Substitutions in a minibinder against a DeoR/GlpR family regulator

The target, a DeoR/GlpR family DNA-binding transcription regulator from Erysipelotrichaceae: MSIRNIHFLDPGSTTLALAKYLPLKKGLTIVTNSLAIAQLVSDMKHDLIFTGGRLQKKGKAFVGAFTANNIDAIQIDTVFMGCDGFLNTDGPTTFSFEEVLIKQHVIKKASQKILLCDASKFEKTGTYTFASFKDYDVLITNPVSNKEKEFVKDVKEVIYVNADQ

The starting binder: MKSVYSDWAENMDLAAVYMLARRNPGKVKEVIKLEAKKDGGEGLTEEEEKRLDELRKELEKEAEEMAKEYKERRRR

This is the structural model for those sequences.
């Protein structure tokens, strides 16, 4: 059995955009605590592991001990995570305290950790830092200024992708 | 008969597919629509099959260019 096809998709607009491209792939197992991503993937030819748990309606994400325990039972090949910003921080942040704990559980269970954001996250800071930039293998984002590139220098590899129309 | 036109996506990890899709959102959306129409039992017209083939070739070329850019960045 290959475990390289087990991908955790974190809640958020960037990871939801990623999920919309999943029809280009086959044979993946998608793990998520996002209501929107689970609903989208349920119509696809991928396997879905929906963590469930207690719904946090504001972010439409499942959180709490049941969610964390279910994540701890899974070996995850790659996690794709978003954030709410990182201006003047040493890691990605979120506005939701309950999401901090879940994100930390996922980071511990994932072999590869990928942060997805757009350039707006270089200008924002959420309330709670949930990880260090050093925890991330890859950041995929838009082109930004040389000054802004310094914000994320501790990520192992940063890829700046020009978005087309 | 097996389609070889989807091999580029199967050989790429999901992160690379994400990057390719961000560089080519219109082409990727069109491929997904055509693939869904094909799978949904409607079938594709000859023109639609040709368009799908063209899109897949273009995206494979873009993927190869991305991979070259990656190698050059690592040398710095």
């Amino acid at each position: 059995m290959s475990i390289r096809n087990i991908h955790f998709l974190d809640p958020g607009s960037t990871t939801l955009a990623l999920a919309k491209y999943l029809p280009l792939k086959k044979g993946l197992t998608i793990v998520t605590n996002s209501l929107a991503i689970a609903q989208l993937v349920s119509d696809m030819k991928h396997d879905l592991i929906f963590t469930g748990g207690r719904l946090q309606k504001k972010g439409k994400a499942f959180v709490g001990a049941f969610t964390a325990n279910n994540i701890d039972a899974i070996q995850i090949d790659t996690v794709f995570m978003g954030c709410d910003g990182f201006l003047n921080t040493d890691g990605p942040t979120t506005f939701s305290f309950e999401e901090v704990l879940i994100k930390q559980h996922v980071i511990k269970k994932a072999s590869q950790k990928i942060l997805l954001c757009d350039a707006s996250k270089f200008e924002k800071t959420g309330t709670y830092t949930f990880a260090s930039f050093k925890d991330y293998d890859v950041l995929i984002t838009n082109p930004v200024s040389n000054k802004e590139k310094e914000f994320v220098k501790d990520v192992k590899e940063v890829i700046y992708v020009n978005a087309d129309q | 008969m097996k389609s070889v036109y989807s091999d580029w996506a199967e050989n790429m990890d999901l992160a690379a597919v994400y990057m390719l899709a961000r560089r080519n959102p219109g082409k990727v959306k069109e491929v997904i629509k055509l693939e869904a129409k094909k799978d949904g039992g409607e079938g594709l017209t000859e023109e639609e099959e040709k368009r799908l083939d063209e899109l897949r070739k273009e995206l494979e070329k873009e993927a190869e260019e991305m991979a070259k850019e990656y190698k050059e960045r690592r040398r710095r």

The binder's first helix lies across a largely hydrophobic target surface that includes Leu18, Tyr21, Leu22, Phe80, Leu116 and Ile140. The loop before that helix runs along target Leu24, Lys25 and Lys26. The second helix meets target Tyr21, Pro23 and Leu24, and the third reaches a target strand bearing Glu157 and Ile159.

All structures here are computed, as is every verdict on whether binding rises, falls or holds; nothing is measured. Each mutant is made from, and compared with, the best design so far, called the reference. Substitutions always name binder residues.

Mutant 1. Tyr70Arg replaces a third-helix tyrosine that rests against target Glu157 and Ile159. The mutant is predicted to bind more tightly and becomes the reference. Arginine keeps both contacts and adds a salt bridge to Glu157. Its long aliphatic stem can cover the isoleucine while its charged tip pairs with the glutamate, which probably explains the gain.

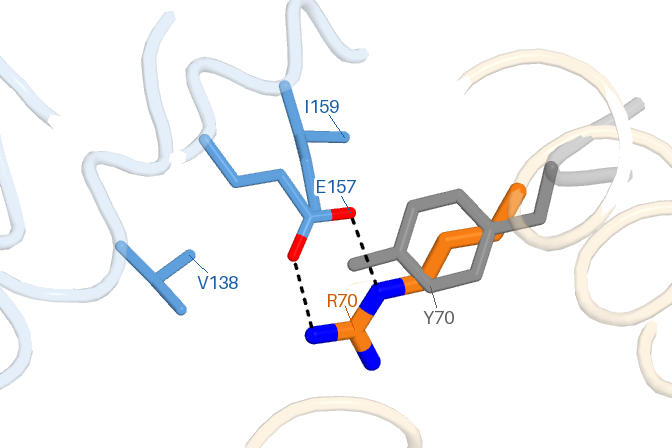
Tyr70Arg beside target Val138, Glu157 and Ile159, with the old side chain in gray, the new one in orange and target residues in blue. Here and below, any dashes link polar atoms that lie close in one sampled model; the text counts only contacts that most of the models share.

Mutant 2. Ser6Pro alters a loop residue with no lasting contact with the target. Predicted binding is about the same, and the reference stays. Proline makes no steady contact either, so its stiffer backbone seems to matter little here.

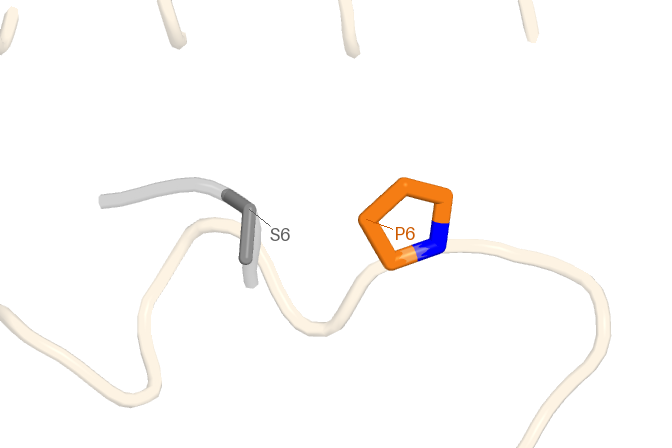
Ser6Pro, with the old binder laid onto the new pose and no target residue near enough to draw.

Mutant 3. Arg22Ser shortens a first-helix side chain that hydrogen-bonds to target Asn142. The change is expected neither to help nor to hurt, and is not kept. Serine only grazes target Val161, Asn162 and Ala163. The lost bond apparently contributes little, as is common where water can stand in for a polar partner.

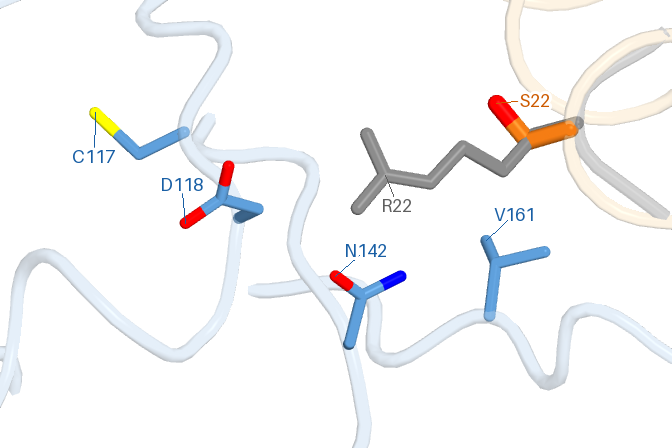
Arg22Ser near target Cys117, Asp118, Asn142 and Val161.

Mutant 4. Leu14Tyr + Arg23Lys changes two first-helix residues. The leucine nestles among target His7, Leu18, Leu22 and Phe80, while the arginine lies against target Val161 and shares a backbone hydrogen bond with target Asp164. This mutant is expected to be a weaker binder. Tyrosine keeps the leucine's partners, reaches target Lys25 and hydrogen-bonds to the backbone of target Leu18. Lysine keeps the backbone bond but leans on Asp164 instead of Val161. A bulky, polar-tipped ring may fit the pocket poorly despite its added contacts, though this pair alone cannot assign the blame.

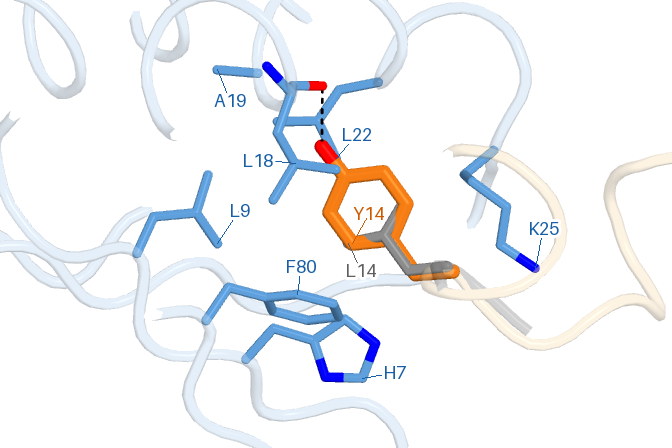
Leu14Tyr among target His7, Leu18, Leu22, Lys25 and Phe80.

Mutant 5. Ala9Val + Leu14Gln pairs the same pocket leucine with a loop alanine that touches target Leu24 and hydrogen-bonds through its backbone to target Lys25. By the model, the mutant is less likely to bind. Valine touches both loop partners, but the backbone bonds from binder positions 9 and 10 to Lys25 disappear. Glutamine retains only target His7 and Phe80. Either the disturbed loop or the polar amide in a greasy pocket could be responsible.

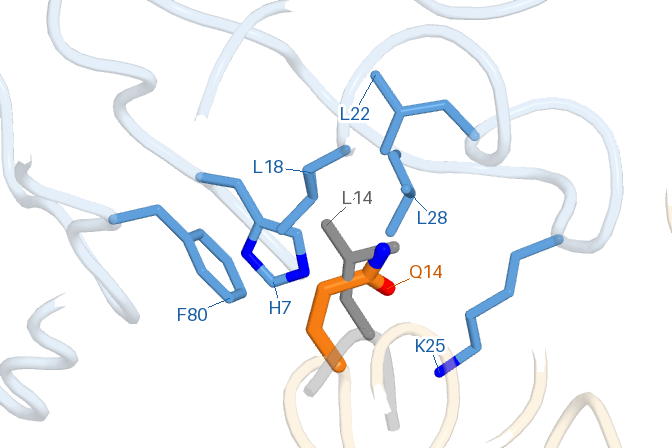
Leu14Gln with target His7, Leu18, Leu22, Leu28 and Phe80.

Mutant 6. In Glu10Asn + Ala21His, the original glutamate contacts target Lys26 and bonds through its backbone to target Lys25, and the alanine sits against target Tyr21. Together the substitutions are expected to hurt greatly. The model cannot place this binder with confidence, so there are no new contacts to interpret. Histidine might be too large for the alanine's space, but the loop change cannot be excluded.

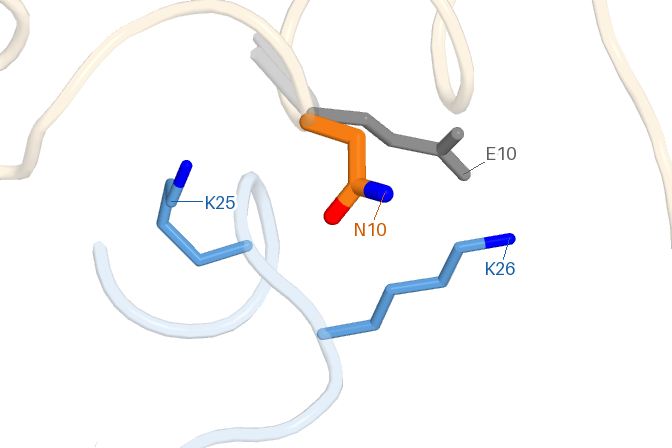
Glu10Asn with target Lys25 and Lys26.

Mutant 7. Leu14Glu + Arg23Lys again replaces the leucine beside target Phe80 and the arginine beside target Val161. Binding is predicted to be far weaker. Glutamate hydrogen-bonds to target His7 and forms a salt bridge with target Lys25, but leaves target Leu18 and Leu22, while the new lysine hardly reaches the target. Stripping water from a carboxylate is costly, and the new polar bonds may not repay that cost.

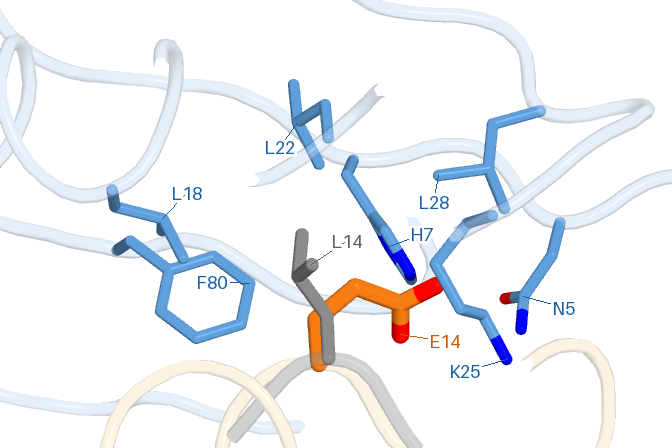
Leu14Glu among target His7, Leu18, Leu22, Lys25 and Phe80.

Mutant 8. Arg74Lys exchanges a third-helix residue that lies against target Glu157 and forms a salt bridge with it. The model finds binding essentially unchanged, so arginine stays. Lysine makes the same contact and the same bridge, suggesting that either long, positive side chain serves.

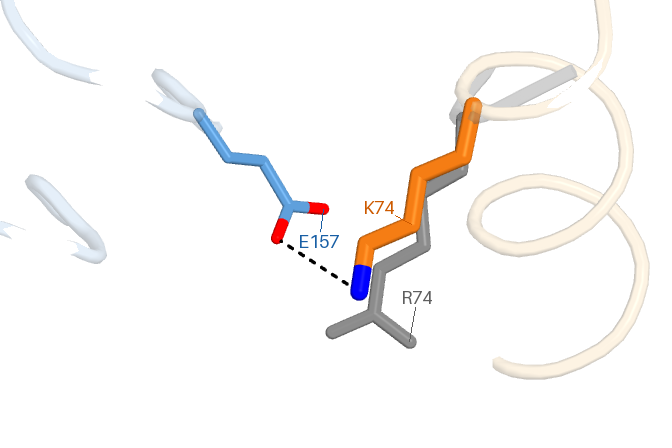
Arg74Lys beside target Glu157.

Mutant 9. Tyr18Met + Glu35Leu replaces a first-helix tyrosine spanning target Leu18, Tyr21, Leu116 and Ile140, and a second-helix glutamate that just brushes target Leu24. The result is expected to be a much weaker binder. Methionine holds on to target Leu18 and Tyr21 but loses Leu116 and Ile140, and the new leucine only skims target Pro23 and Leu24. Losing the broad aromatic ring is the likelier cause, although neither substitution is tested alone.

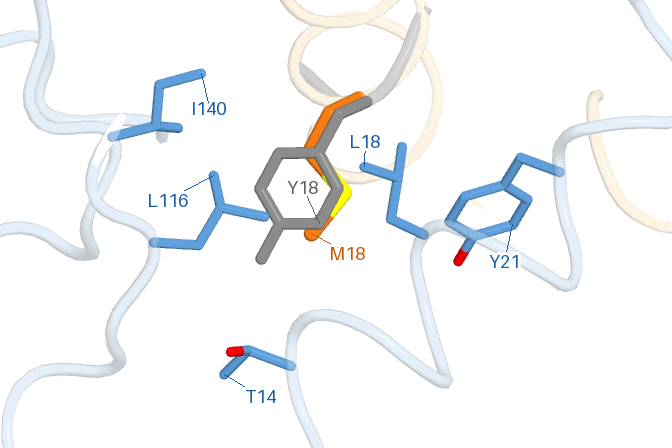
Tyr18Met with target Leu18, Tyr21, Leu116 and Ile140.

Mutant 10. Ile32Lys changes a second-helix residue resting on target Pro23 and Leu24. The substitution is expected to hurt. Lysine still touches Leu24 and hydrogen-bonds to the backbone of target Lys20, but gives up Pro23. A branched hydrophobic side chain probably covers this nonpolar patch better than a flexible, charged one.

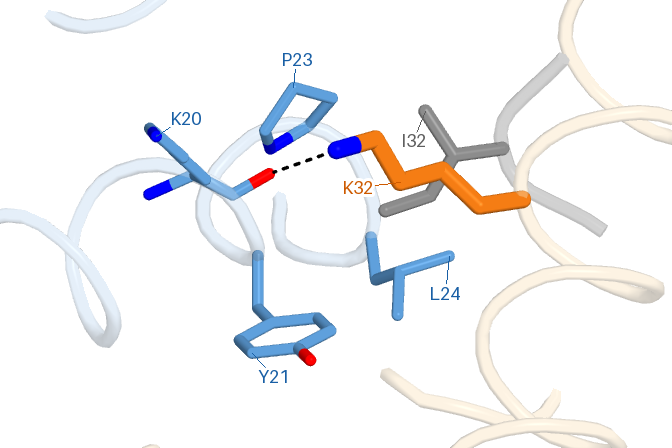
Ile32Lys near target Lys20, Tyr21, Pro23 and Leu24.

Mutant 11. Arg23Lys now comes alone, at the residue that meets target Val161 and the backbone of target Asp164. The mutant is about as likely to bind as the reference, by the model, and is set aside. The backbone bond survives, and the lost Val161 contact seems dispensable. This points to position 14 as the main source of the losses in mutants 4 and 7.

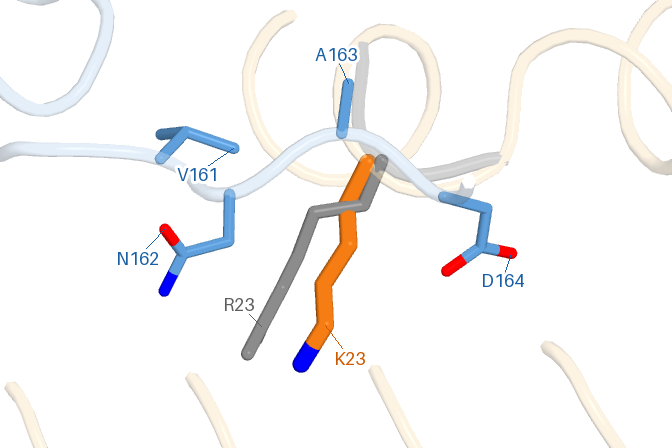
Arg23Lys beside target Val161, Asn162, Ala163 and Asp164.

Mutant 12. Arg22Leu returns to the arginine that hydrogen-bonds to target Asn142. Predicted binding holds level, and the reference is unchanged. Leucine settles against target Val161 instead. Since arginine, serine and leucine fare alike, this position appears to have little preference.

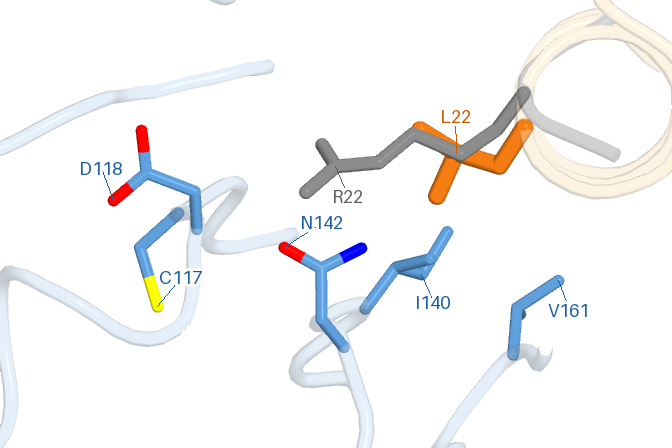
Arg22Leu near target Ile140, Asn142 and Val161.

Mutant 13. Leu14Asp is the sole change, at the residue lodged among target His7, Leu18, Leu22 and Phe80. This mutant is predicted to bind far more weakly. Aspartate hydrogen-bonds to target His7 and Thr78 and still touches Phe80, but abandons both target leucines. Taken together, the variants suggest a pocket suited to a medium-sized nonpolar side chain, with both acids faring worst.

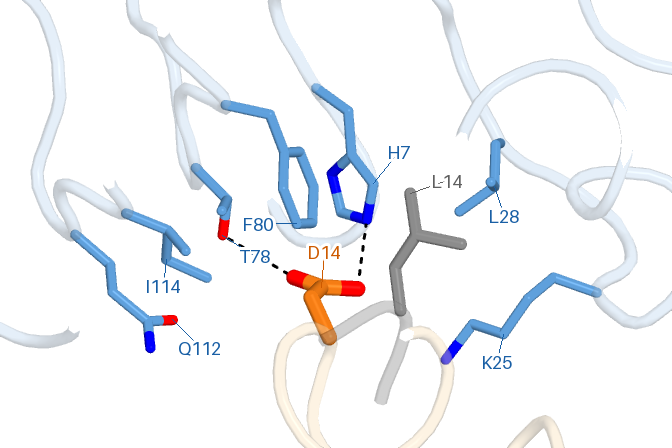
Leu14Asp with target His7, Lys25, Thr78 and Phe80.

Mutant 14. Ala15Leu + Arg70Tyr enlarges a first-helix alanine that touches target Phe80 and replaces the arginine engaging target Glu157 and Ile159. By the model, the mutant is much less likely to bind. Leucine reaches target Phe80, Ile114, Val138 and Ile140, while tyrosine makes only glancing contact with Ile159 and has no salt bridge. Undoing mutant 1 probably accounts for part of the loss. The leucine may also wedge the helix out of position, but its effect is not isolated.

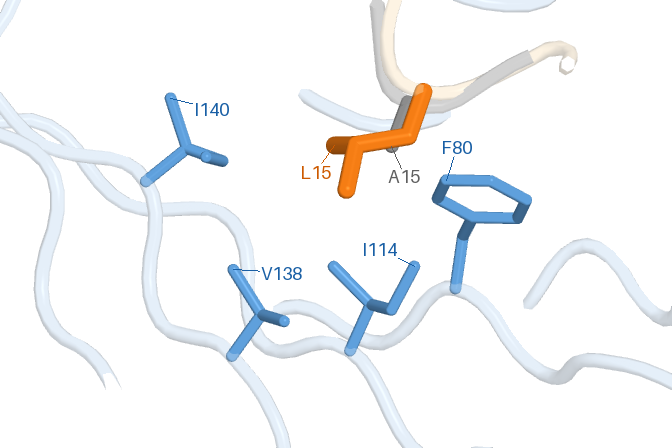
Ala15Leu among target Phe80, Ile114, Val138 and Ile140.

Mutant 15. Glu10Gln + Asn11Pro alters adjacent loop residues. The glutamate touches target Lys26 and bonds through its backbone to target Lys25, which the asparagine scarcely meets. The mutant is expected to be a stronger binder and becomes the reference. Glutamine keeps the backbone bond, lies against both lysines and adds hydrogen bonds to the backbones of target Leu24 and Lys26. Unlike a carboxylate, its amide can donate such bonds. Proline makes little contact but may steady the loop, so the credit belongs to the pair.

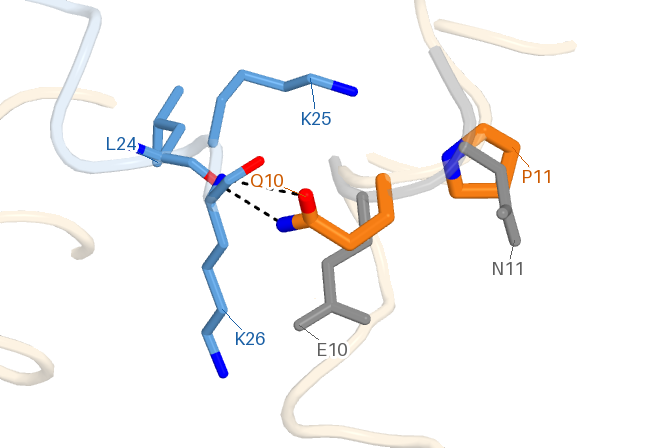
Glu10Gln + Asn11Pro beside target Leu24, Lys25 and Lys26.

The best design overall is mutant 15, which carries Glu10Gln + Asn11Pro + Tyr70Arg. It is predicted to bind far more tightly than the starting binder, with a confidently modelled interface.

Its sequence: MKSVYSDWAQPMDLAAVYMLARRNPGKVKEVIKLEAKKDGGEGLTEEEEKRLDELRKELEKEAEEMAKERKERRRR

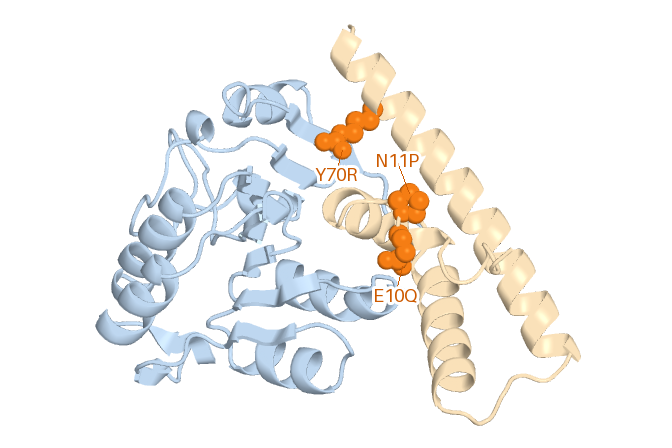
The final complex, with the target in pale blue, the binder in pale orange and the side chains that differ from the start as orange spheres.

For this target, the predictions favor a hydrophobic center with well-matched polar contacts on either side. The clearest preferences in the nonpolar region are leucine at binder position 14, against target His7, Leu22 and Phe80, and isoleucine at 32, over target Pro23 and Leu24. Paired substitutions suggest, less firmly, keeping tyrosine at binder position 18 to reach target Leu116 and Ile140, and alanine at 9, 15 and 21. Binder Met19 also covers target Ile140, Ile159 and Val161, though it is never varied.

On one flank, the model favors binder Gln10 with Pro11, in a loop that hydrogen-bonds along target Leu24 to Lys26. On the other, it favors positive charge facing target Glu157, from arginine at binder position 70 and arginine or lysine at 74. Binder positions 6, 22 and 23 tolerate the substitutions tried. The predictions argue against acids or a large polar ring at position 14, against lysine at 32, and more generally against trading a snug nonpolar fit for an extra hydrogen bond.